Substitutions in a minibinder against a Pseudomonas Rap1a immunity protein domain-containing protein

Target sequence: MIKKLLIASLLLSATQQANAFLSTESVLDWDEKGGSQASMARLYLGGIAEGFWISSMAGKDRKRATICFPESQDLQTEELRLMAMLSLKKALNKLDTDELKEQKRLLLENPVSMSLQLVWQEEFPCS

Starting binder sequence: HKYSKEEKEEMKEEMFEQFLAAVALAMKYNGGDDEDLEKAKALLKAQKDKFMKYMDKLIEEDDEQ

Structure prediction before any mutation:
């Protein structure tokens, strides 16, 4: 019971605050810590990834999409989450130089939804 | 086991609602309108059992730590 209340309380707090998003850094840190924090980070990132997938694949006008996933893949939520995590980590690794330190900092500090959008627009461009 | 069967079921219902909120947040950020959001929520609710398996996996990973 207490652990259920803690999980629900943290997630409700994050989703009820209009400008309170989990940053990329927080998602990565919570995922590494394991336990209930990792579960919350994975639940959140899974939902973010599904949201981009749905809006890209099922939109009324696909010509307005900014992320174009390869067609015909029936990906489960876990697969989308893992793909998102790998995409974020790959992008951060590419920015791991003195010249790109500020860009890496911004990707980490931004809401994970914003960072993932930017990363996936580059990784899965339309045209 | 950290969680009873009843606790897991209650947790999964709350997790599903929070999952839907995260989906909606991403869609709004990506330019989705209210019609798109309601359509997506209806689709995800129709496939709720699929997402309950995802929640089960997350809870099992928590239990194993």
């Amino acid at each position: 019971m207490i652990k259920k209340l803690l999980i629900a309380s943290l997630l409700l707090s994050a989703t009820q605050q209009a400008n309170a998003f989990l940053s990329t850094e927080s998602v990565l840190d919570w995922d590494e810590k394991g336990g209930s924090q990792a579960s919350m980070a994975r639940l959140y990132l899974g939902g973010i990834a599904e949201g981009f997938w749905i809006s890209s694949m099922a939109g009324k006008d696909r010509k307005r999409a900014t992320i174009c996933f390869p067609e015909s893949q029936d990906l489960q939520t876990e697969e989308l989450r893992l793909m998102a995590m790998l995409s974020l980590k790959k992008a951060l690794n590419k920015l791991d130089t003195d010249e790109l330190k500020e860009q890496k900092r911004l990707l980490l500090e931004n809401p994970v939804s914003m960072s993932l959008q930017l990363v996936w627009q580059e990784e899965f461009p339309c045209s | 086991h950290k969680y009873s069967k009843e606790e897991k079921e209650e947790m999964k219902e709350e997790m599903f609602e929070q999952f839907l909120a995260a989906v909606a947040l991403a869609m709004k950020y990506n330019g989705g309108d209210d019609e798109d959001l309601e359509k997506a929520k209806a689709l995800l609710k129709a496939q709720k059992d699929k997402f309950m398996k995802y929640m089960d996996k997350l809870i099992e990973e928590d239990d194993e730590q």

The site centred on the target helix carrying Leu43, Tyr44, Gly47 and Gly51, flanked by Thr77 and Glu78 at one end and Ser113 and Gln117 at the other. The binder lay against it with two helices. No experiments back the structures or binding outcomes here; all are predictions. Each trial changed the parent, meaning the best binder up to that point.

Trial 1 placed p.Leu25Glu and p.Tyr29Leu in the first helix, and the pair seemed favorable to predicted binding. Binder Leu25 had rested on target Phe21 and Tyr44, whereas Glu25 hydrogen-bonded to the Tyr44 and Ser113 hydroxyls and lay against Ile48. At binder position 29, leucine traded tyrosine's contact with target Met114 for Phe52 and made a backbone hydrogen bond to Gln117. Both substitutions were kept, their separate contributions unknown.

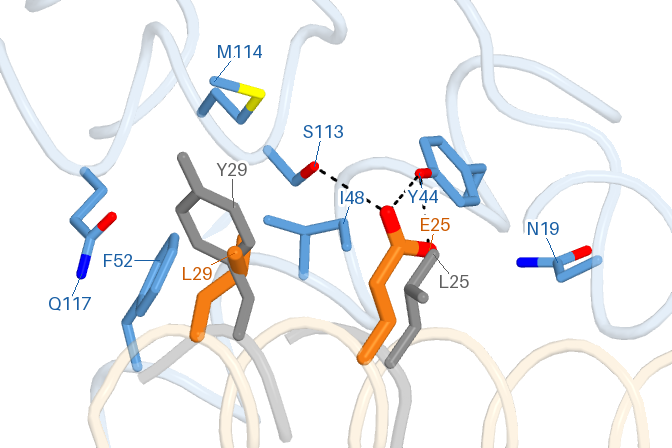
p.Leu25Glu and p.Tyr29Leu beside target Tyr44, Phe52 and Ser113, with old side chains gray, new ones orange and target residues blue. Each close-up shows one of several predicted models, with close polar atoms joined by dashes; the description keeps to bonds found in a majority of the models.

Trial 2 checked p.Phe19Trp with p.Glu61Ile in silico, and the result looked like a wash. Binder Trp19 kept phenylalanine's contacts with target Leu43, Gly47, Glu50 and Thr77, though not Gly46. Near the binder's C-terminus, Ile61 replaced a salt bridge to target Arg42 with packing against Arg42 and Gly35. The parent stayed.

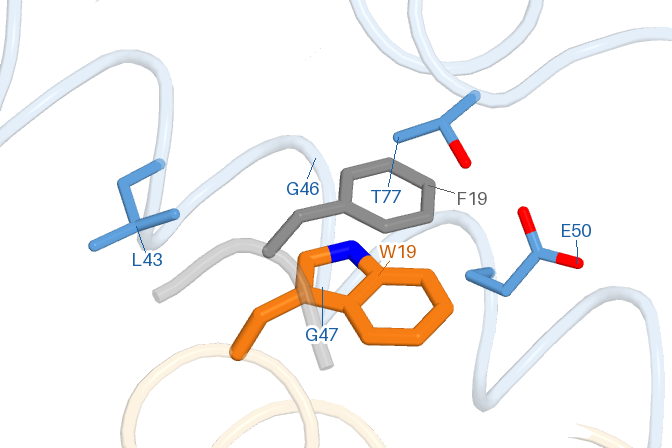
p.Phe19Trp with target Leu43, Gly47, Glu50 and Thr77.

In trial 3, p.Glu61Arg was expected to weaken binding greatly, and was dropped. The salt bridge to target Arg42 vanished, binder Arg61 only grazed target Gln37, and the binder shifted. Since isoleucine had been tolerated in the previous pair, placing a positive charge near Arg42 probably mattered more than losing the bridge.

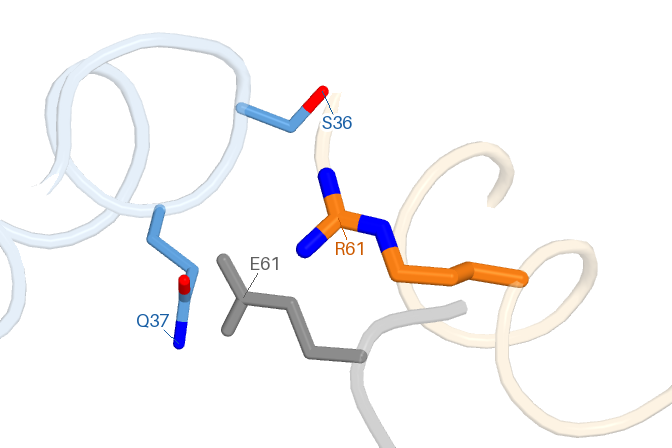
p.Glu61Arg near target Ser36 and Gln37, with the old binder laid onto the new pose.

With p.Tyr54Phe in trial 4, the modelled binder held the target more firmly. In the second helix, binder Tyr54 had hydrogen-bonded to the backbone of target Arg42. Phe54 gave that up, stayed against target Thr77 and Glu78, and added Leu43 and Arg81. Nonpolar packing apparently served this spot better than the hydroxyl did, and the variant became the parent.

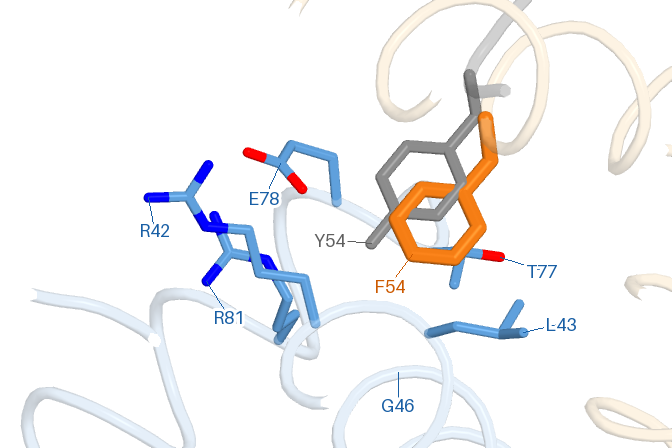
p.Tyr54Phe among target Arg42, Leu43, Thr77, Glu78 and Arg81.

The p.Phe19Tyr variant of trial 5 was predicted to be far less able to bind, and was rejected. Binder Tyr19 kept the old contacts and added a hydrogen bond to target Thr77. However, binder Phe51 lost target Thr77, and binder Phe54 lost target Leu43 and Arg81. Accommodating the hydroxyl may have disturbed these neighbouring rings.

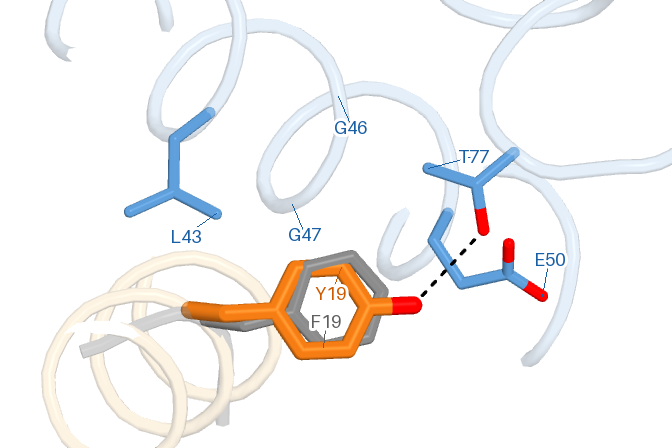
p.Phe19Tyr with target Leu43, Gly46, Gly47, Glu50 and Thr77.

In trial 6, p.Glu25Lys seemed unfavorable to computed binding, so glutamate stayed. Binder Lys25 still touched target Ile48 and hydrogen-bonded to Tyr44, but lost the bond to Ser113. A carboxylate can accept hydrogen bonds from both hydroxyls, which lysine's amine cannot.

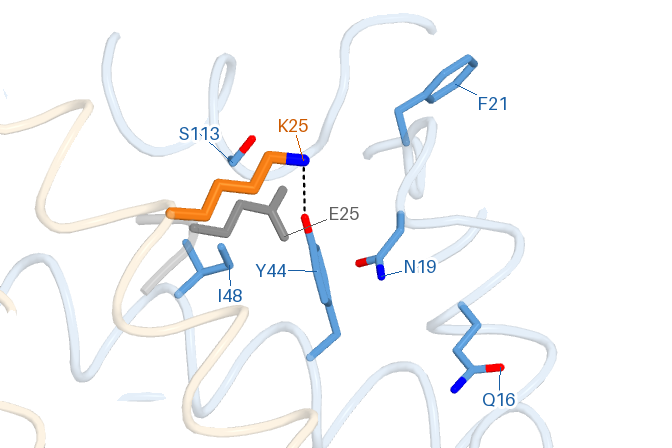
p.Glu25Lys near target Tyr44, Ile48 and Ser113.

Trial 7 tested p.Glu25Ile with p.Ala26Ile, which looked like a major downgrade in silico and was discarded. No reliable bound arrangement emerged, so new contacts could not be read. Isoleucine cannot make Glu25's hydrogen bonds, and binder Ala26 had sat against target Ile48, Gly51 and Phe52, probably with little room for branching. Either change could have been responsible.

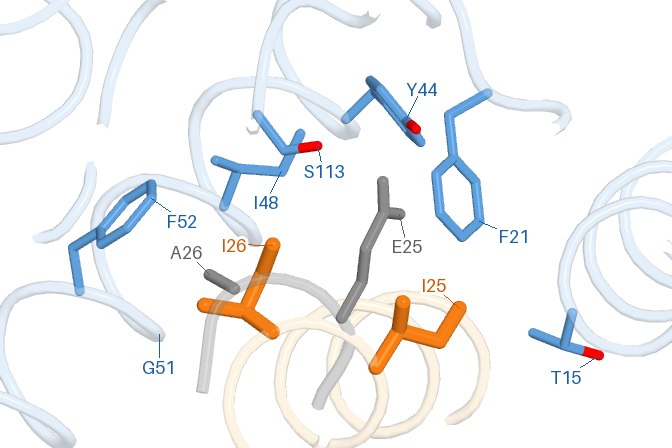
p.Glu25Ile and p.Ala26Ile with target Tyr44, Ile48, Gly51 and Phe52.

For trial 8, the prediction was that p.Glu25Leu with p.Gln65Glu weakened binding sharply. Binder Leu25 touched target Phe21 and Ile48 but could not bond to Tyr44 or Ser113. The binder's terminal Glu65 stayed on target Gly35 and added Gly34. The lost hydrogen bonds were the likelier cause, though not isolated, and neither substitution was kept.

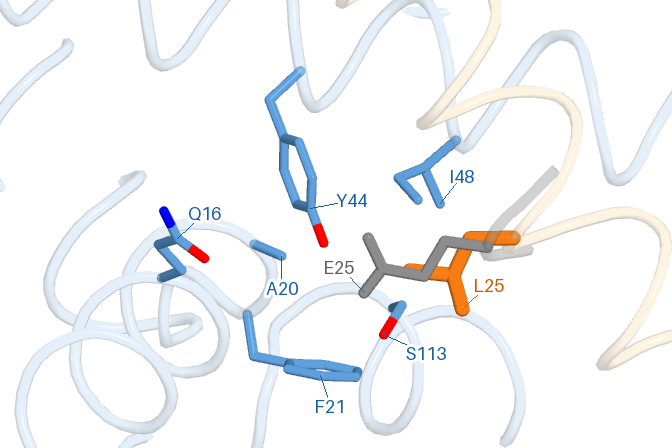
p.Glu25Leu near target Phe21, Tyr44, Ile48 and Ser113.

With p.Gln18Met and p.Glu25Met in trial 9, the binder was predicted to hold the target less firmly. Binder Met18 added target Met40 to glutamine's contact with Leu43, while binder Met25 left target Tyr44, Ile48 and Ser113 for Ala20. The extra packing apparently did not make up for this, and the parent stood.

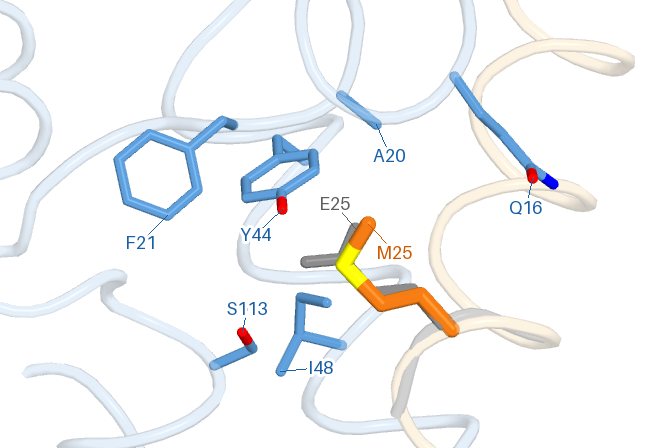
p.Glu25Met with target Ala20, Tyr44, Ile48 and Ser113.

Trial 10's variant, p.Tyr3Asn with p.Phe19Met, was computed to be much less able to bind, and was set aside. Binder Tyr3 had only brushed target Ser36, and Asn3 made no lasting contact. Binder Met19 retained target Leu43, Gly47 and Thr77 but lost Gly46 and Glu50. A flexible chain plausibly covered this glycine-rich surface less well than a flat ring.

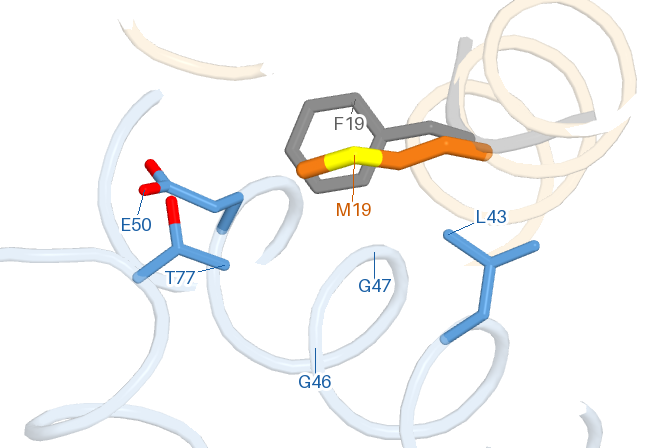
p.Phe19Met with target Leu43, Gly46, Gly47, Glu50 and Thr77.

In trial 11, p.Gln65Leu seemed inconsequential for predicted binding, and the parent was retained. The binder's last residue went from resting on target Gly35 to scarcely reaching it, suggesting that this contact contributed little.

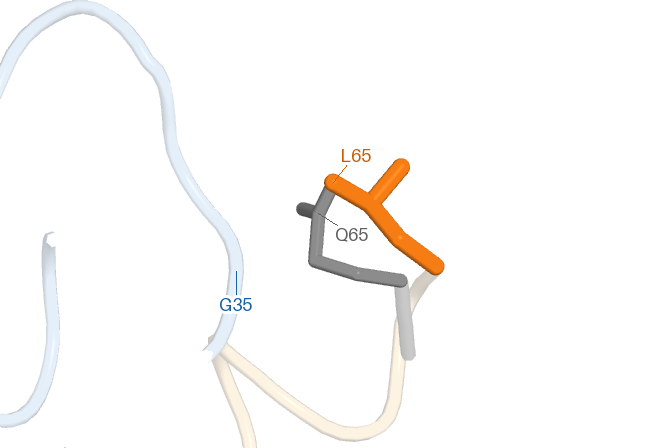
p.Gln65Leu beside target Gly35.

Trial 12 checked p.Glu25Ser with p.Ala40Arg in silico; it looked like a steep downgrade and went no further. The complex could not be placed with confidence. Serine was probably too short to span target Tyr44 and Ser113, but a bulky arginine at binder position 40, where alanine had just brushed target Ile54, could also have interfered.

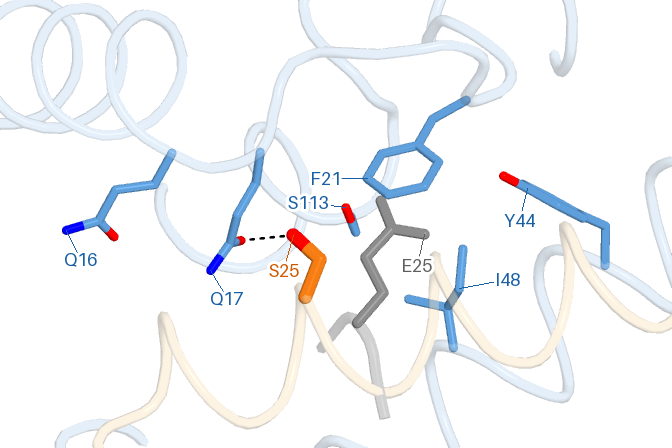
p.Glu25Ser near target Tyr44, Ile48 and Ser113.

In trial 13, p.Glu14Pro with p.Phe54Trp was expected to leave binding about unchanged. Binder position 14 made no stable target contact either way, although proline generally strains a helix. Binder Trp54 kept target Leu43 and Thr77, gained Gly46, lost Arg81 and hydrogen-bonded to Glu78. A larger ring appeared to fit without clear benefit, so the parent stayed.

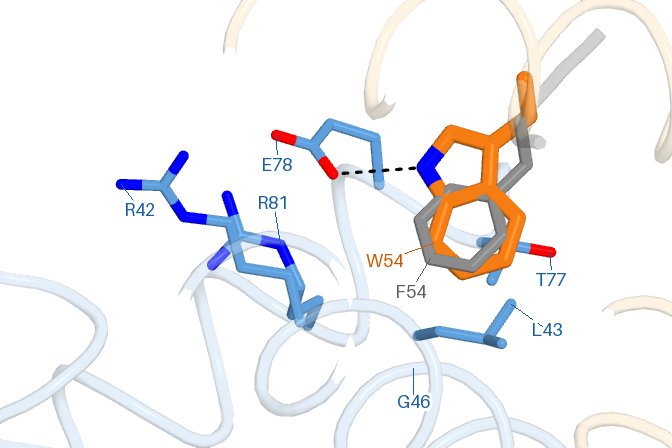
p.Phe54Trp among target Leu43, Gly46, Thr77, Glu78 and Arg81.

With p.Tyr3Phe and p.Asp33Val in trial 14, the modelled binder held the target less firmly, and both were dropped. Binder position 3 lost its faint contact with target Ser36, while binder loop position 33 went from grazing target Arg64 to grazing Arg62. Such marginal contacts explained little, though removing an acid near these arginines may have cost some attraction.

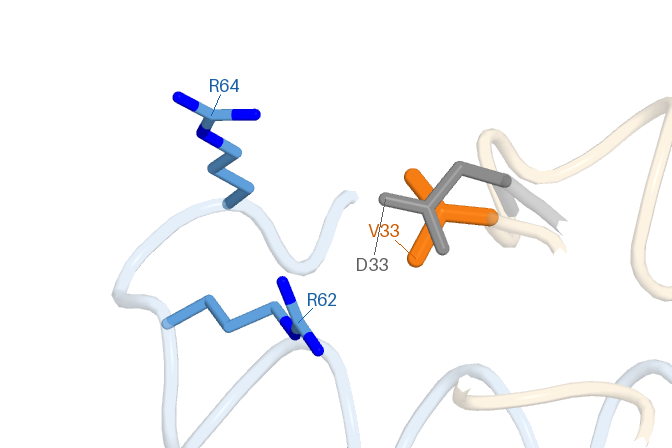
p.Asp33Val near target Arg62 and Arg64.

The trial 15 variant, p.Asn30Thr with p.Gln47Arg, was predicted to be better able to bind. Binder Thr30 kept asparagine's contacts with target Phe52 and Ser55 but lost hydrogen bonds to Thr66 and Gln117. In the second helix, binder Gln47 had made no steady contact. Arg47 formed salt bridges with target Glu50 and Asp74, bonded to the Leu75 backbone, and lay along Trp53 and Ile54. Reaching this acidic patch probably drove the gain, though arginine was not tested alone. Both substitutions entered the parent.

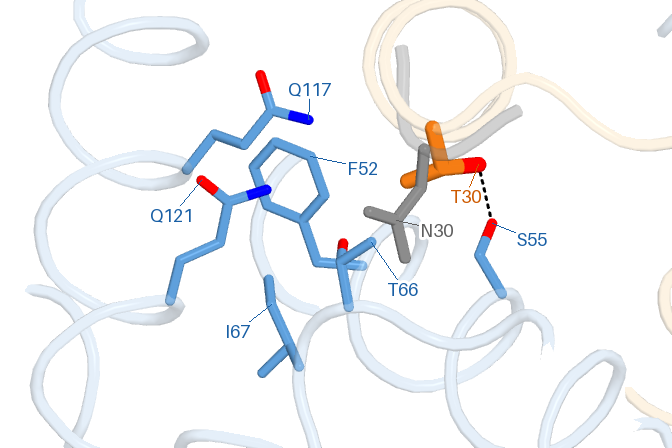
p.Asn30Thr with target Phe52, Ser55, Thr66 and Gln117.

In trial 16, p.Lys2Arg with p.Lys50Glu seemed unfavorable to modelled binding, and neither was kept. Binder Lys50 had formed a salt bridge with target Asp74 and lain along Leu75 and Gln76. Glu50 lost all of this, and the binder moved, consistent with repulsion from the acidic patch. Binder position 2 lost only a glancing contact with target Ser36.

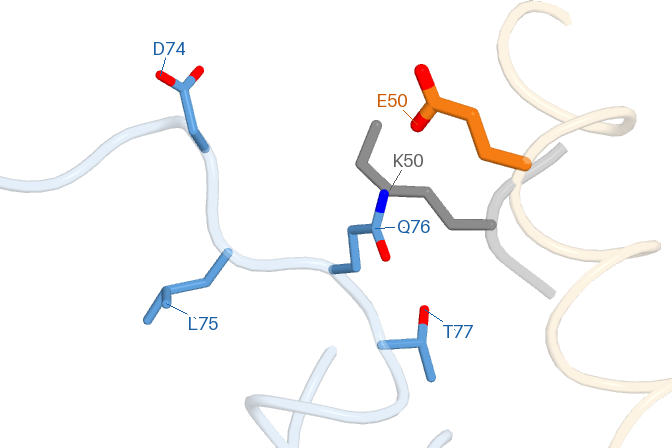
p.Lys50Glu near target Asp74, Leu75 and Gln76.

Trial 17 examined p.Glu25Asn, which looked like a large downgrade in silico and was rejected. Binder Asn25 made no stable contact, the binder shifted, and its Phe19 came away from target Leu43, Gly46 and Thr77. Polarity alone apparently did not suffice without glutamate's reach and charge.

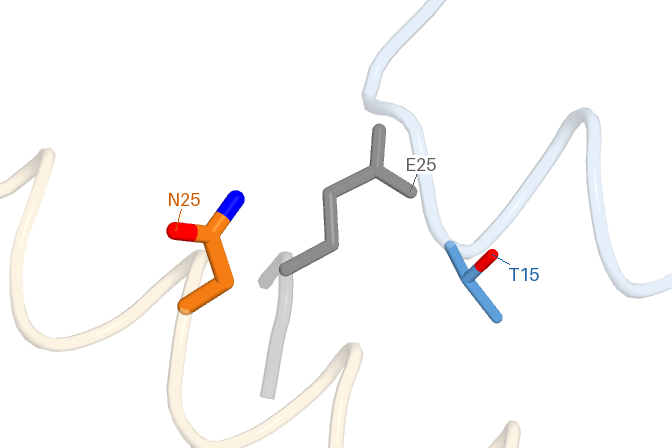
p.Glu25Asn near target Thr15, with the old binder laid onto the new pose.

In trial 18, p.Ala40Leu with p.Leu43Gln was expected to weaken binding severely, and the parent stood. Binder Leu40 packed against target Ile54, which alanine had only brushed. Binder Leu43 had covered target Ile54, Met57 and Ala58, whereas Gln43 hardly reached Ile54. Lost hydrophobic cover, crowding at position 40, or both could have been the cause.

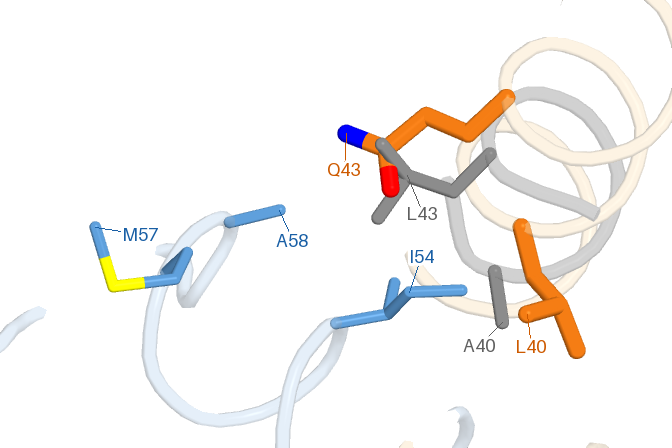
p.Ala40Leu and p.Leu43Gln with target Ile54, Met57 and Ala58.

The best design came from trial 15 and carried p.Leu25Glu, p.Tyr29Leu, p.Asn30Thr, p.Gln47Arg and p.Tyr54Phe. It was predicted to bind far better than the starting binder, with a confidently modelled interface.

Final binder sequence: HKYSKEEKEEMKEEMFEQFLAAVAEAMKLTGGDDEDLEKAKALLKARKDKFMKFMDKLIEEDDEQ

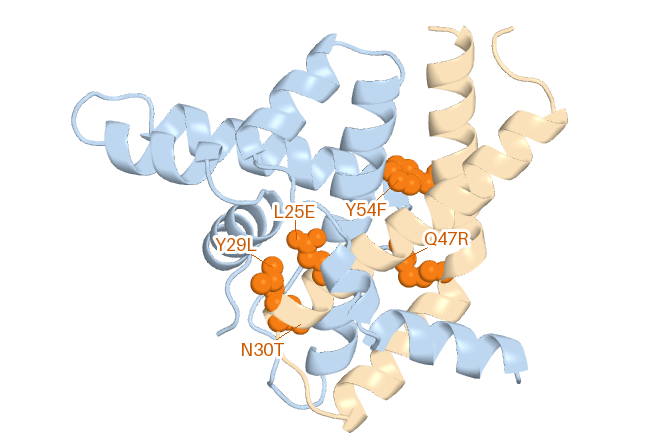
The final complex, with the target pale blue, the binder pale orange and side chains differing from the start as orange spheres.

The predictions favored glutamate at binder position 25, bridging target Tyr44 and Ser113; every variant replacing it fared worse. They favored phenylalanine at binder positions 19 and 54, around target Leu43 and Thr77, with tryptophan tolerated at either in paired trials and tyrosine poorer at both. Paired trials also supported small Ala26 against target Gly51, Leu29 against target Phe52, and a nonpolar residue at binder position 43 over target Ile54 and Met57. Charge was best matched locally, with binder Arg47 and Lys50 toward target Asp74, and acids at binder positions 33, 35 and 36 toward target Arg62. The predictions argued against a positive charge at binder position 61 and, less certainly, against a negative one at 50 or added bulk at 26 and 40.